A protein surface that mixes charged and polar side chains with a few small hydrophobic ones poses an awkward chemical problem. Water already satisfies its polar groups, so a binder must replace the hydrogen bonds it displaces while finding enough nonpolar surface to bury. The site here, on a BON domain-containing protein from Legionellales, is of this kind, and the binder is a nanobody (VHH). Every structure and binding outcome below comes from computation, not from experiment.

The target sequence is: MKYIILICSIGLFLSSCQRLNSPDFFNLTPGDNVITQRVQTAFAQTPRLEKAPIDVSVEHGIVSLSGFVKTIRQSDTAESVATQVEGVKQVENNLIVRK

The starting nanobody is: EVQLVESGGGLVQPGGSLRLSCTTSTSIEDLKGLGWYRQAPGKQRELVASIAKHGFTLYADSMKGRFTISRDNARNTVFLEMNNLTTEDTAVYYCNAVGQTSKGEFERYWGQGTQVTVSS

In silico complex, binder last:
């Protein structure tokens, strides 16, 4: 829904003009879709997480990790990697460790 | 508020080494993590290395094998050892700390940065 705005150039909707995250306006803070892609990319570049079926969900900068890993070390790796992604405000680690 | 003070930057020749230090105003055992970022002129700030509260370390792929992050909990200090430096490592290096509020939200703190210049 980037269109909205309305902002008179793209969105054109009056009711949406005022509800922007103040430091995030004009792409200063990444949106949830960008954060999701950055976390997924960081996981793909992390060899310890190779082949781990981790699901990434982001809502309002809160990253939720779910799925399965084989070791506690993989779970800790995924949480640490997600924590280092810029824009992440909190990580909820719901990974299940199964051999 | 957590304050971070970096030191150890400077001018070095290609192939040389530097060790950066960052001292925190609070016990680093109370932080969720510490790290080093860098920003070259005209580029976005990028992760170099991080160390989590329990000792787990991460490195950006481009730094793998040349840079080492470590810490001294007793002195509230995190280090970055940089070896085999090239001109592409020229940047301002920033210390970063991640704390957590009582609601579980991350609070990110940054130092003022220390300049590293690799030039022949």
């Amino acid at each position: 829904m980037k269109y909205i705005i309305l902002i008179c150039s793209i969105g054109l909707f009056l009711s949406s003009c005022q509800r922007l995250n103040s430091p995030d306006f004009f792409n200063l803070t990444p949106g949830d879709n960008v954060i999701t892609q950055r976390v997924q990319t960081a996981f793909a570049q992390t060899p310890r997480l190779e082949k781990a079926p981790i699901d990434v969900s982001v809502e309002h900068g809160i990253v939720s990790l779910s799925g399965f890993v084989k070791t506690i070390r993989q779970s800790d790796t995924a949480e640490s990697v997600a924590t280092q992604v810029e824009g992440v405000k909190q990580v909820e680690n719901n990974l299940i460790v199964r051999k | 508020e957590v304050q971070l003070v970096e030191s150890g930057g400077g001018l070095v020749q290609p192939g040389g080494s530097l060790r950066l230090s960052c001292t925190t105003s609070t016990s680093i055992e109370d932080l969720k993590g510490l790290g080093w970022y860098r920003q070259a002129p005209g580029k976005q700030r990028e992760l170099v290395a991080s160390i989590a509260k329990h000792g787990f370390t991460l490195y950006a792929d481009s730094m793998k094998g040349r840079f080492t992050i470590s810490r001294d909990n007793a002195r509230n200090t995190v280090f970055l050892e940089m070896n085999n430096l090239t001109t592409e490592d020229t940047a301002v290096y920033y210390c970063n700390a991640v704390g957590q509020t009582s609601k579980g939200e991350f609070e990110r703190y940054w130092g003022q940065g220390t300049q590293v210049t690799v030039s022949s």

Residues are numbered sequentially along each chain, not by an antibody scheme. Each mutant is built on and compared with the parent, meaning the best design so far.

If the Phe56Trp+Phe106Trp mutant were made, would it lose grip on the target? Yes, its grip is predicted to loosen. In the parent, Phe56 of CDR2 rests on the target's helical Thr77 and Ser80. Phe106 of CDR3 lies against target Thr83 and the stretch from Val88 to Val91, and its backbone hydrogen-bonds to that of Lys89. With tryptophan at both positions, no reliable binding arrangement emerges. The larger rings may be hard to accommodate, but neither can be blamed alone, and the parent stays.

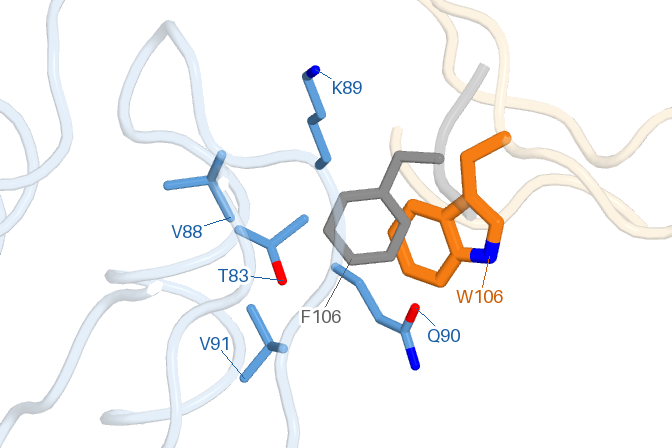
Phe106Trp is shown with the mutant overlaid on the parent's pose, the old side chain in gray, the new one in orange, and target Thr83 and Val88 to Val91 in blue. Throughout, dashed lines are the polar contacts of just the one model drawn; the discussion ignores those that don't recur across predictions.

How would you characterise the impact of Lys103Thr on the bound state? The modelled bound state is about as stable as before. This CDR3 residue only grazes target Gln90, whether lysine or threonine, so its charge seems to matter little. Elsewhere, binder Ser50 gains a hydrogen bond to target Gln84, without evident net benefit. The substitution is not kept.

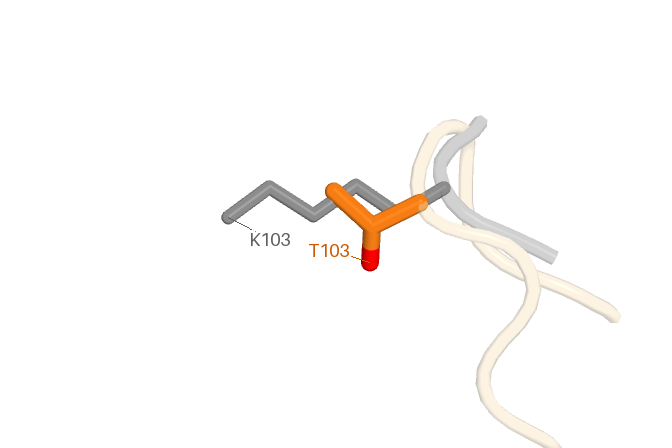
Lys103Thr is shown with no target residue near enough to be drawn.

Is binding lower or higher after Glu105Asp? Neither; predicted binding is essentially the same. Glu105 in CDR3 brushes target Lys89 and Gln90, whereas the shorter aspartate forms a hydrogen bond to Gln90. Such a bond may simply replace one that each partner already makes with water, leaving little gain. The parent keeps Glu105.

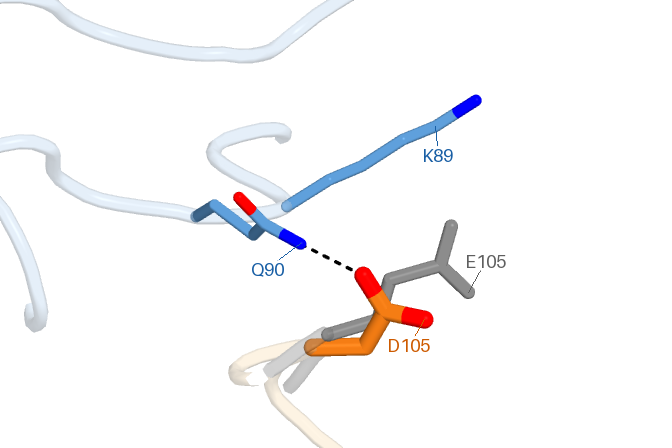
Glu105Asp is shown beside target Lys89 and Gln90.

Is Arg108Lys an upgrade? No, it is a predicted downgrade. Arg108 in CDR3 donates hydrogen bonds to the target backbone at Thr83 and Val88, and the lysine mutant cannot be placed on the target with confidence. Lysine preserves the positive charge but lacks the flat guanidinium group that can span several carbonyl oxygens. This suggests that charge alone is not enough here, and Arg108 stays.

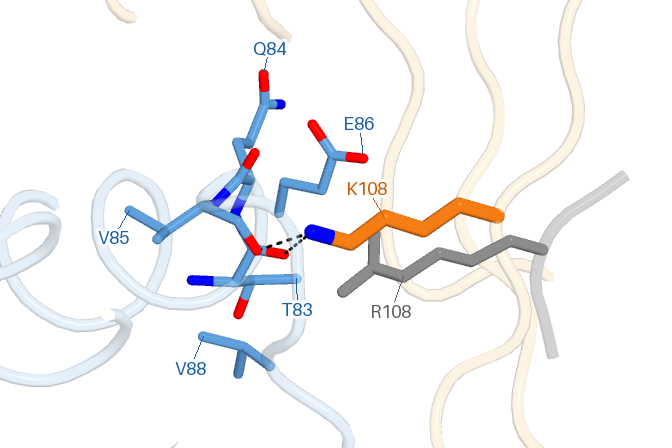
Arg108Lys is shown with target Thr83, Gln84, Val85, Glu86 and Val88.

Would the nanobody lose grip with Phe56Asn+Phe106Tyr? Yes, a looser grip is expected, and the pair is dropped. The parent's phenylalanines cover target Thr77 and Ser80 on one side and the patch around Thr83 and Val88 on the other, while the mutant has no dependable pose. Both substitutions add polar groups where plain rings were packing, which could be costly, although their effects cannot be separated.

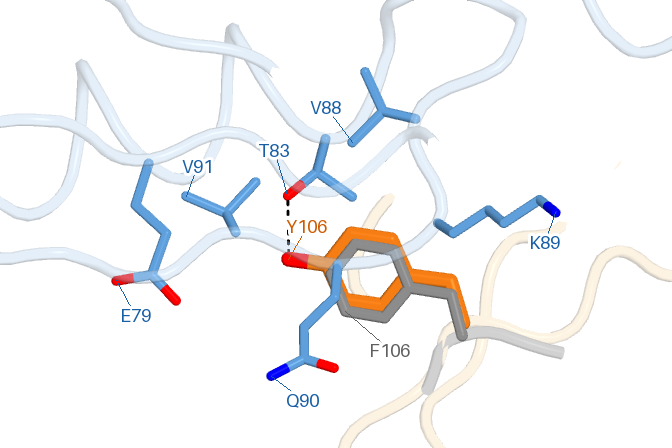
Phe106Tyr is shown with target Glu79, Thr83 and Val88 to Val91.

What does Phe56Tyr do to the bound state? Its computed stability is essentially unaltered. The CDR2 ring keeps its contact with target Thr77, gives up Ser80, and now also meets Thr46, Arg48 and Val81. A hydroxyl is apparently tolerated here, but touching more residues need not mean a better fit. The parent is unchanged.

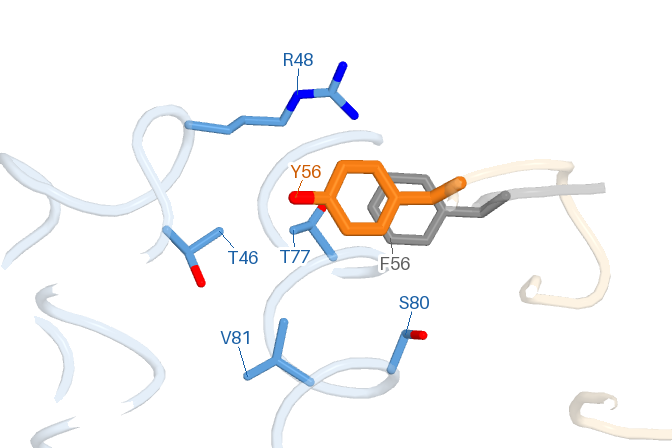
Phe56Tyr is shown among target Thr46, Arg48, Thr77, Ser80 and Val81.

Does Leu58Gly make binding lower or higher? Lower, according to the prediction. Leu58 in CDR2 sits against Ser80 and Val81 of the target helix, and with glycine there the bound arrangement becomes uncertain. Glycine removes the hydrophobic side chain and makes the backbone more flexible, and either change could account for the loss. Leu58 is retained.

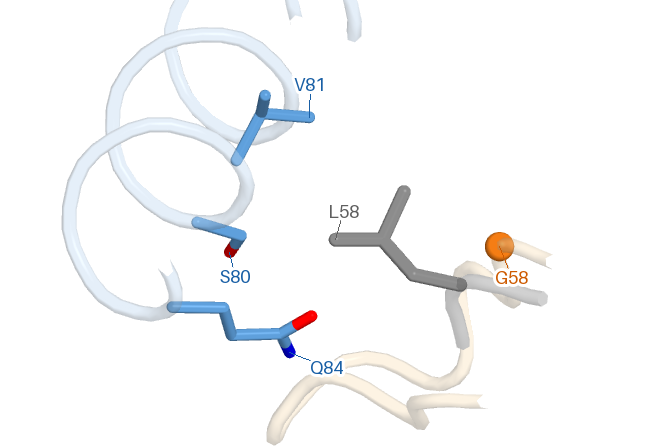
Leu58Gly is shown with target Ser80, Val81 and Gln84.

Does Phe56Tyr+Phe106Asn count as an upgrade? No, it is computed to be a downgrade and is set aside. No trustworthy pose replaces the parent's, in which Phe56 meets the target helix and Phe106 covers the patch by Thr83 and Val88. Since Phe56Tyr alone is about neutral, suspicion falls on Phe106Asn. A short polar amide is probably a poor substitute for a hydrophobic side chain on that patch.

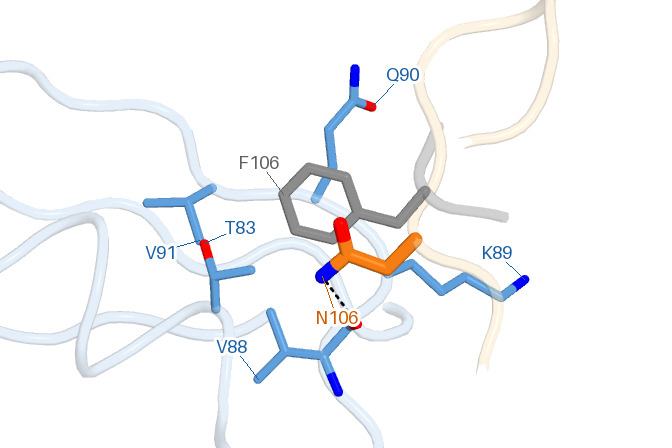
Phe106Asn is shown with target Thr83 and Val88 to Val91.

If the Val98Ile mutant were made, would its hold on the target weaken? No, its hold is predicted to tighten. Val98 in CDR3 only skims target Thr83, and isoleucine, one carbon larger, lightly touches Gln84 as well. Binder Leu47 also comes to rest against Gln84. The extra carbon may fill a small gap beside the helix, though contacts this light explain the gain only in part. This mutant becomes the parent.

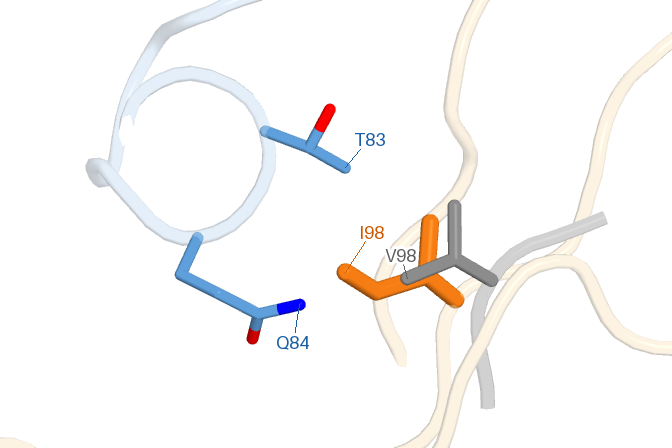
Val98Ile is shown next to target Thr83 and Gln84.

How does the bound state respond to Glu105Leu+Phe106Leu? The modelled bound state is stabilised. Where Glu105 hardly reaches target Lys89, Leu105 leans on Gln90. Leu106 no longer meets Val91, but it preserves the packing against Thr83, Val88, Lys89 and Gln90 and the backbone hydrogen bond with Lys89. An aromatic ring thus seems unnecessary at this position.

The nanobody also shifts on the target. Its Lys32 trades a salt bridge with Glu79 for a backbone hydrogen bond to Gln84, its Ala52 settles against Gln84 as its Leu47 leaves, and its Phe56 exchanges Ser80 for Arg48. The benefit could come from either leucine or from this rearrangement, and both substitutions pass into the new parent.

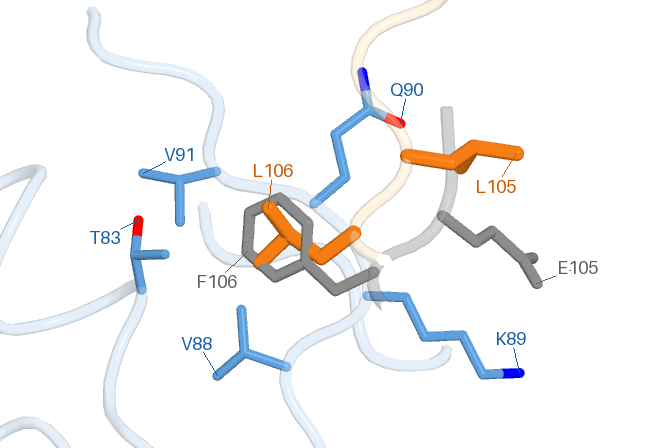
Glu105Leu+Phe106Leu is shown with target Thr83 and Val88 to Val91.

Is binding lower or higher after Leu106Phe+Arg108Tyr? Predicted binding is much lower. In the parent, Leu106 occupies its patch while Arg108 hydrogen-bonds to the target backbone at Thr83, Val85 and Val88, but the mutant finds no convincing placement. Phenylalanine serves at position 106 in earlier parents, so the loss of arginine's hydrogen bonds is the likelier cause. The ring could also suit the shifted pose less well. Neither substitution is kept.

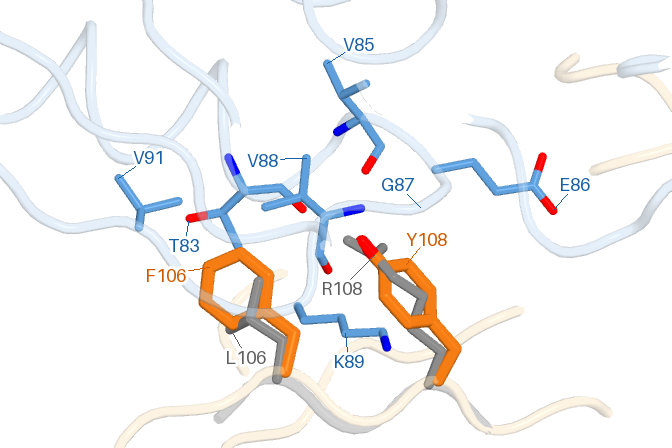
Leu106Phe+Arg108Tyr is overlaid on the parent's pose, with target Thr83, Val85 to Lys89, and Val91.

Is Leu106Trp an upgrade? No, the prediction is a large downgrade. Leucine fits against target Thr83 and Val88 to Gln90, whereas the tryptophan mutant cannot be positioned reliably. The bulky indole may be too large to sit there while the binder's backbone pairs with Lys89. That reading also fits the poor showing of Phe56Trp+Phe106Trp, and Leu106 remains.

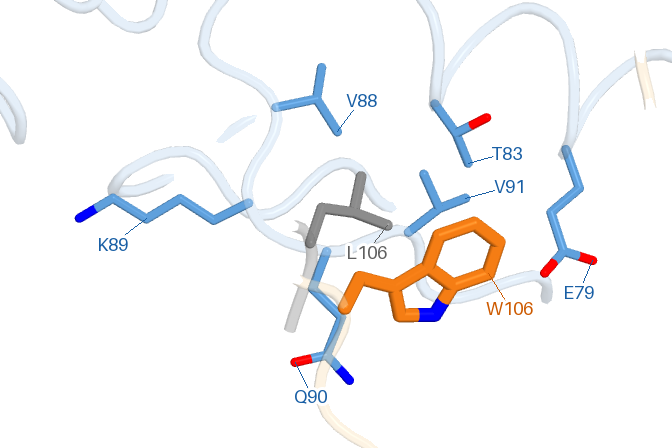
Leu106Trp is shown with target Glu79, Thr83 and Val88 to Val91.

Would Gly104Tyr cost the nanobody some of its grip? Yes, its grip is expected to loosen. Gly104 in CDR3 makes only glancing contact with target Lys89 and Gln90. Tyrosine lies against Gln90, but binder Leu105 and Leu106 both lose their packing on that residue. The new ring appears to compete with its neighbours, and the loop may also need glycine's freedom to turn. The parent keeps Gly104.

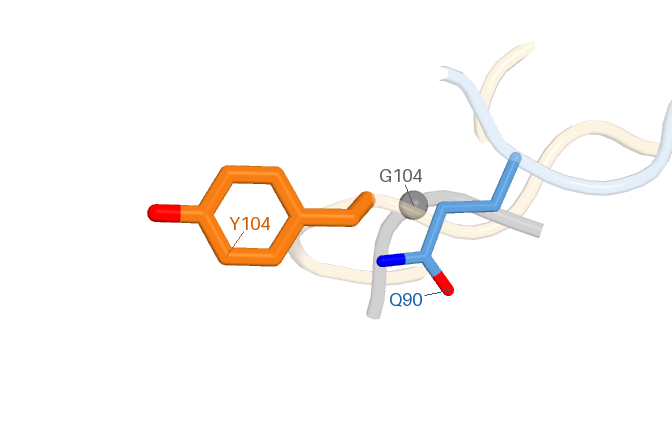
Gly104Tyr is shown beside target Gln90.

How would you characterise the impact of Arg108Lys on the bound state of the present parent? The computed bound state is strongly destabilised. Arginine's hydrogen bonds to the target backbone at Thr83, Val85 and Val88 vanish, and lysine merely brushes Glu86 and Gly87. Binder Lys32 also loses its backbone hydrogen bond to Gln84, and binder Phe56 leaves Arg48. New contacts from binder Ser50, His54 and Phe56 to target Gln84, Asp76 and Val81, respectively, do not compensate. Lysine falls short in both backgrounds, which strengthens the case for the guanidinium group, and Arg108 stays.

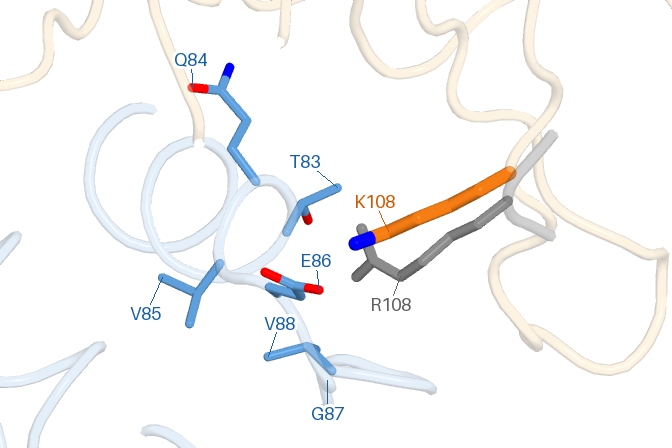
Arg108Lys is shown along the target stretch from Thr83 to Val88.

Does binding fall or rise with Phe56Val? It is predicted to rise. Phe56 presses against target Arg48 and Thr77, whereas valine makes only light contact with these and with Thr46, Val81 and Gln84. The contacts alone do not explain the gain. One possibility is that a compact hydrophobic side chain lets CDR2 sit more comfortably against the helix. Val56 is carried forward.

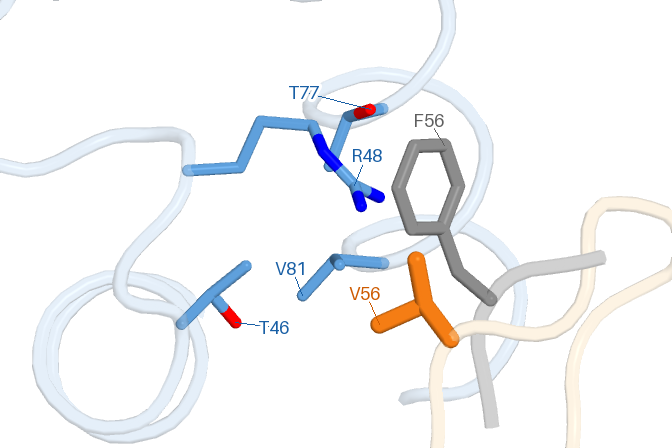
Phe56Val is shown with target Thr46, Arg48, Thr77 and Val81.

Would Leu58Phe+Leu105Phe be an upgrade? No, it is modelled as a downgrade. In this parent Leu58 touches target Ala42, Gln45 and Gln84, and phenylalanine retains only Ala42. At position 105, either side chain rests on target Gln90. The lost contacts point toward a poorer fit of the rigid ring at 58, but neither substitution is tested alone. Both leucines stay.

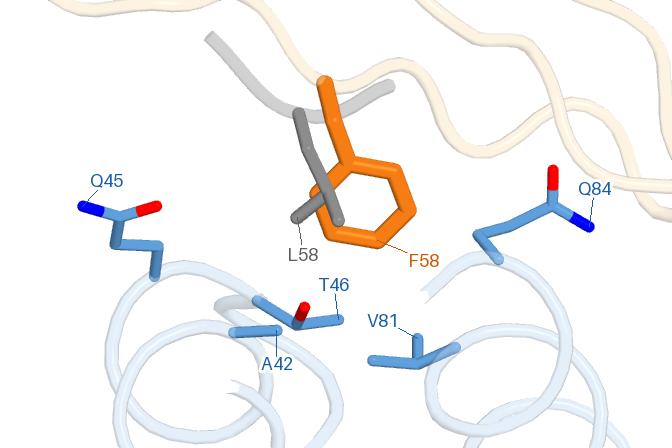
Leu58Phe is shown with target Ala42, Gln45, Thr46, Val81 and Gln84.

If the Gly33Ala+His54Asn mutant were made, would it lose grip on the target? No, its predicted grip tightens. Gly33 in CDR1 has no consistent target contact, while alanine places its methyl group against Gln84. His54 in CDR2 scarcely reaches target Ser80, while asparagine hydrogen-bonds to it, and binder Val56 now packs against that serine too. Small side chains seem to allow a close fit along the helix, although the credit cannot be divided between the substitutions. Both are kept.

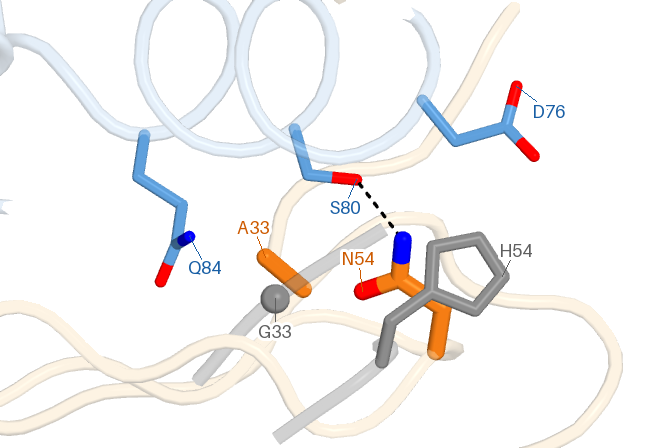
Gly33Ala+His54Asn is shown with target Asp76, Ser80 and Gln84.

The best design overall therefore carries Gly33Ala+His54Asn+Phe56Val+Val98Ile+Glu105Leu+Phe106Leu. It is predicted to bind far better than the starting nanobody, and its interface is modelled with confidence.

Its sequence is: EVQLVESGGGLVQPGGSLRLSCTTSTSIEDLKALGWYRQAPGKQRELVASIAKNGVTLYADSMKGRFTISRDNARNTVFLEMNNLTTEDTAVYYCNAIGQTSKGLLERYWGQGTQVTVSS

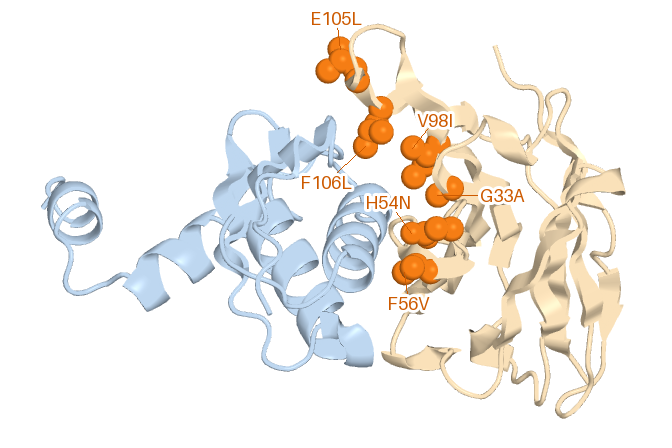
The whole final complex is shown with the target in pale blue, the binder in pale orange, and the side chains that differ from the start as orange spheres.

For this target, the predictions favour a CDR3 that holds the end of the helix and the loop beyond it. Position 108 calls for arginine, which hydrogen-bonds to the target backbone at Thr83, Val85 and Val88. Position 106 suits a hydrophobic residue of moderate size, leucine in the best design, that covers Thr83 and Val88 to Gln90 while pairing its backbone with Lys89. Binder Ile98 and Leu105 add aliphatic packing against Thr83 and Gln90, respectively.

Along the helical face, the predictions favour compact side chains gathered around target Gln84. Binder Ala33, Ser50, Ala52 and Leu58 pack against it, and hydrogen bonds reach it from Ser50 and the backbone of Ile51, Ala52 and Val56. Binder Asn54 supplies a polar partner for Ser80, Val56 covers Thr77 and Ser80, and Leu58 extends to Ala42. From the framework, Tyr37 rests on target Glu86 and Asp61 hydrogen-bonds to target Gln45.

The predictions disfavour lysine at 108, tryptophan at 106, tyrosine at 104 and glycine at 58. Polar residues at 106, tyrosine at 108 and phenylalanine at 58 also look unpromising, though that evidence comes only from paired substitutions. On the whole, they favour closely fitting, modest side chains and well-placed hydrogen bonds over added aromatic bulk.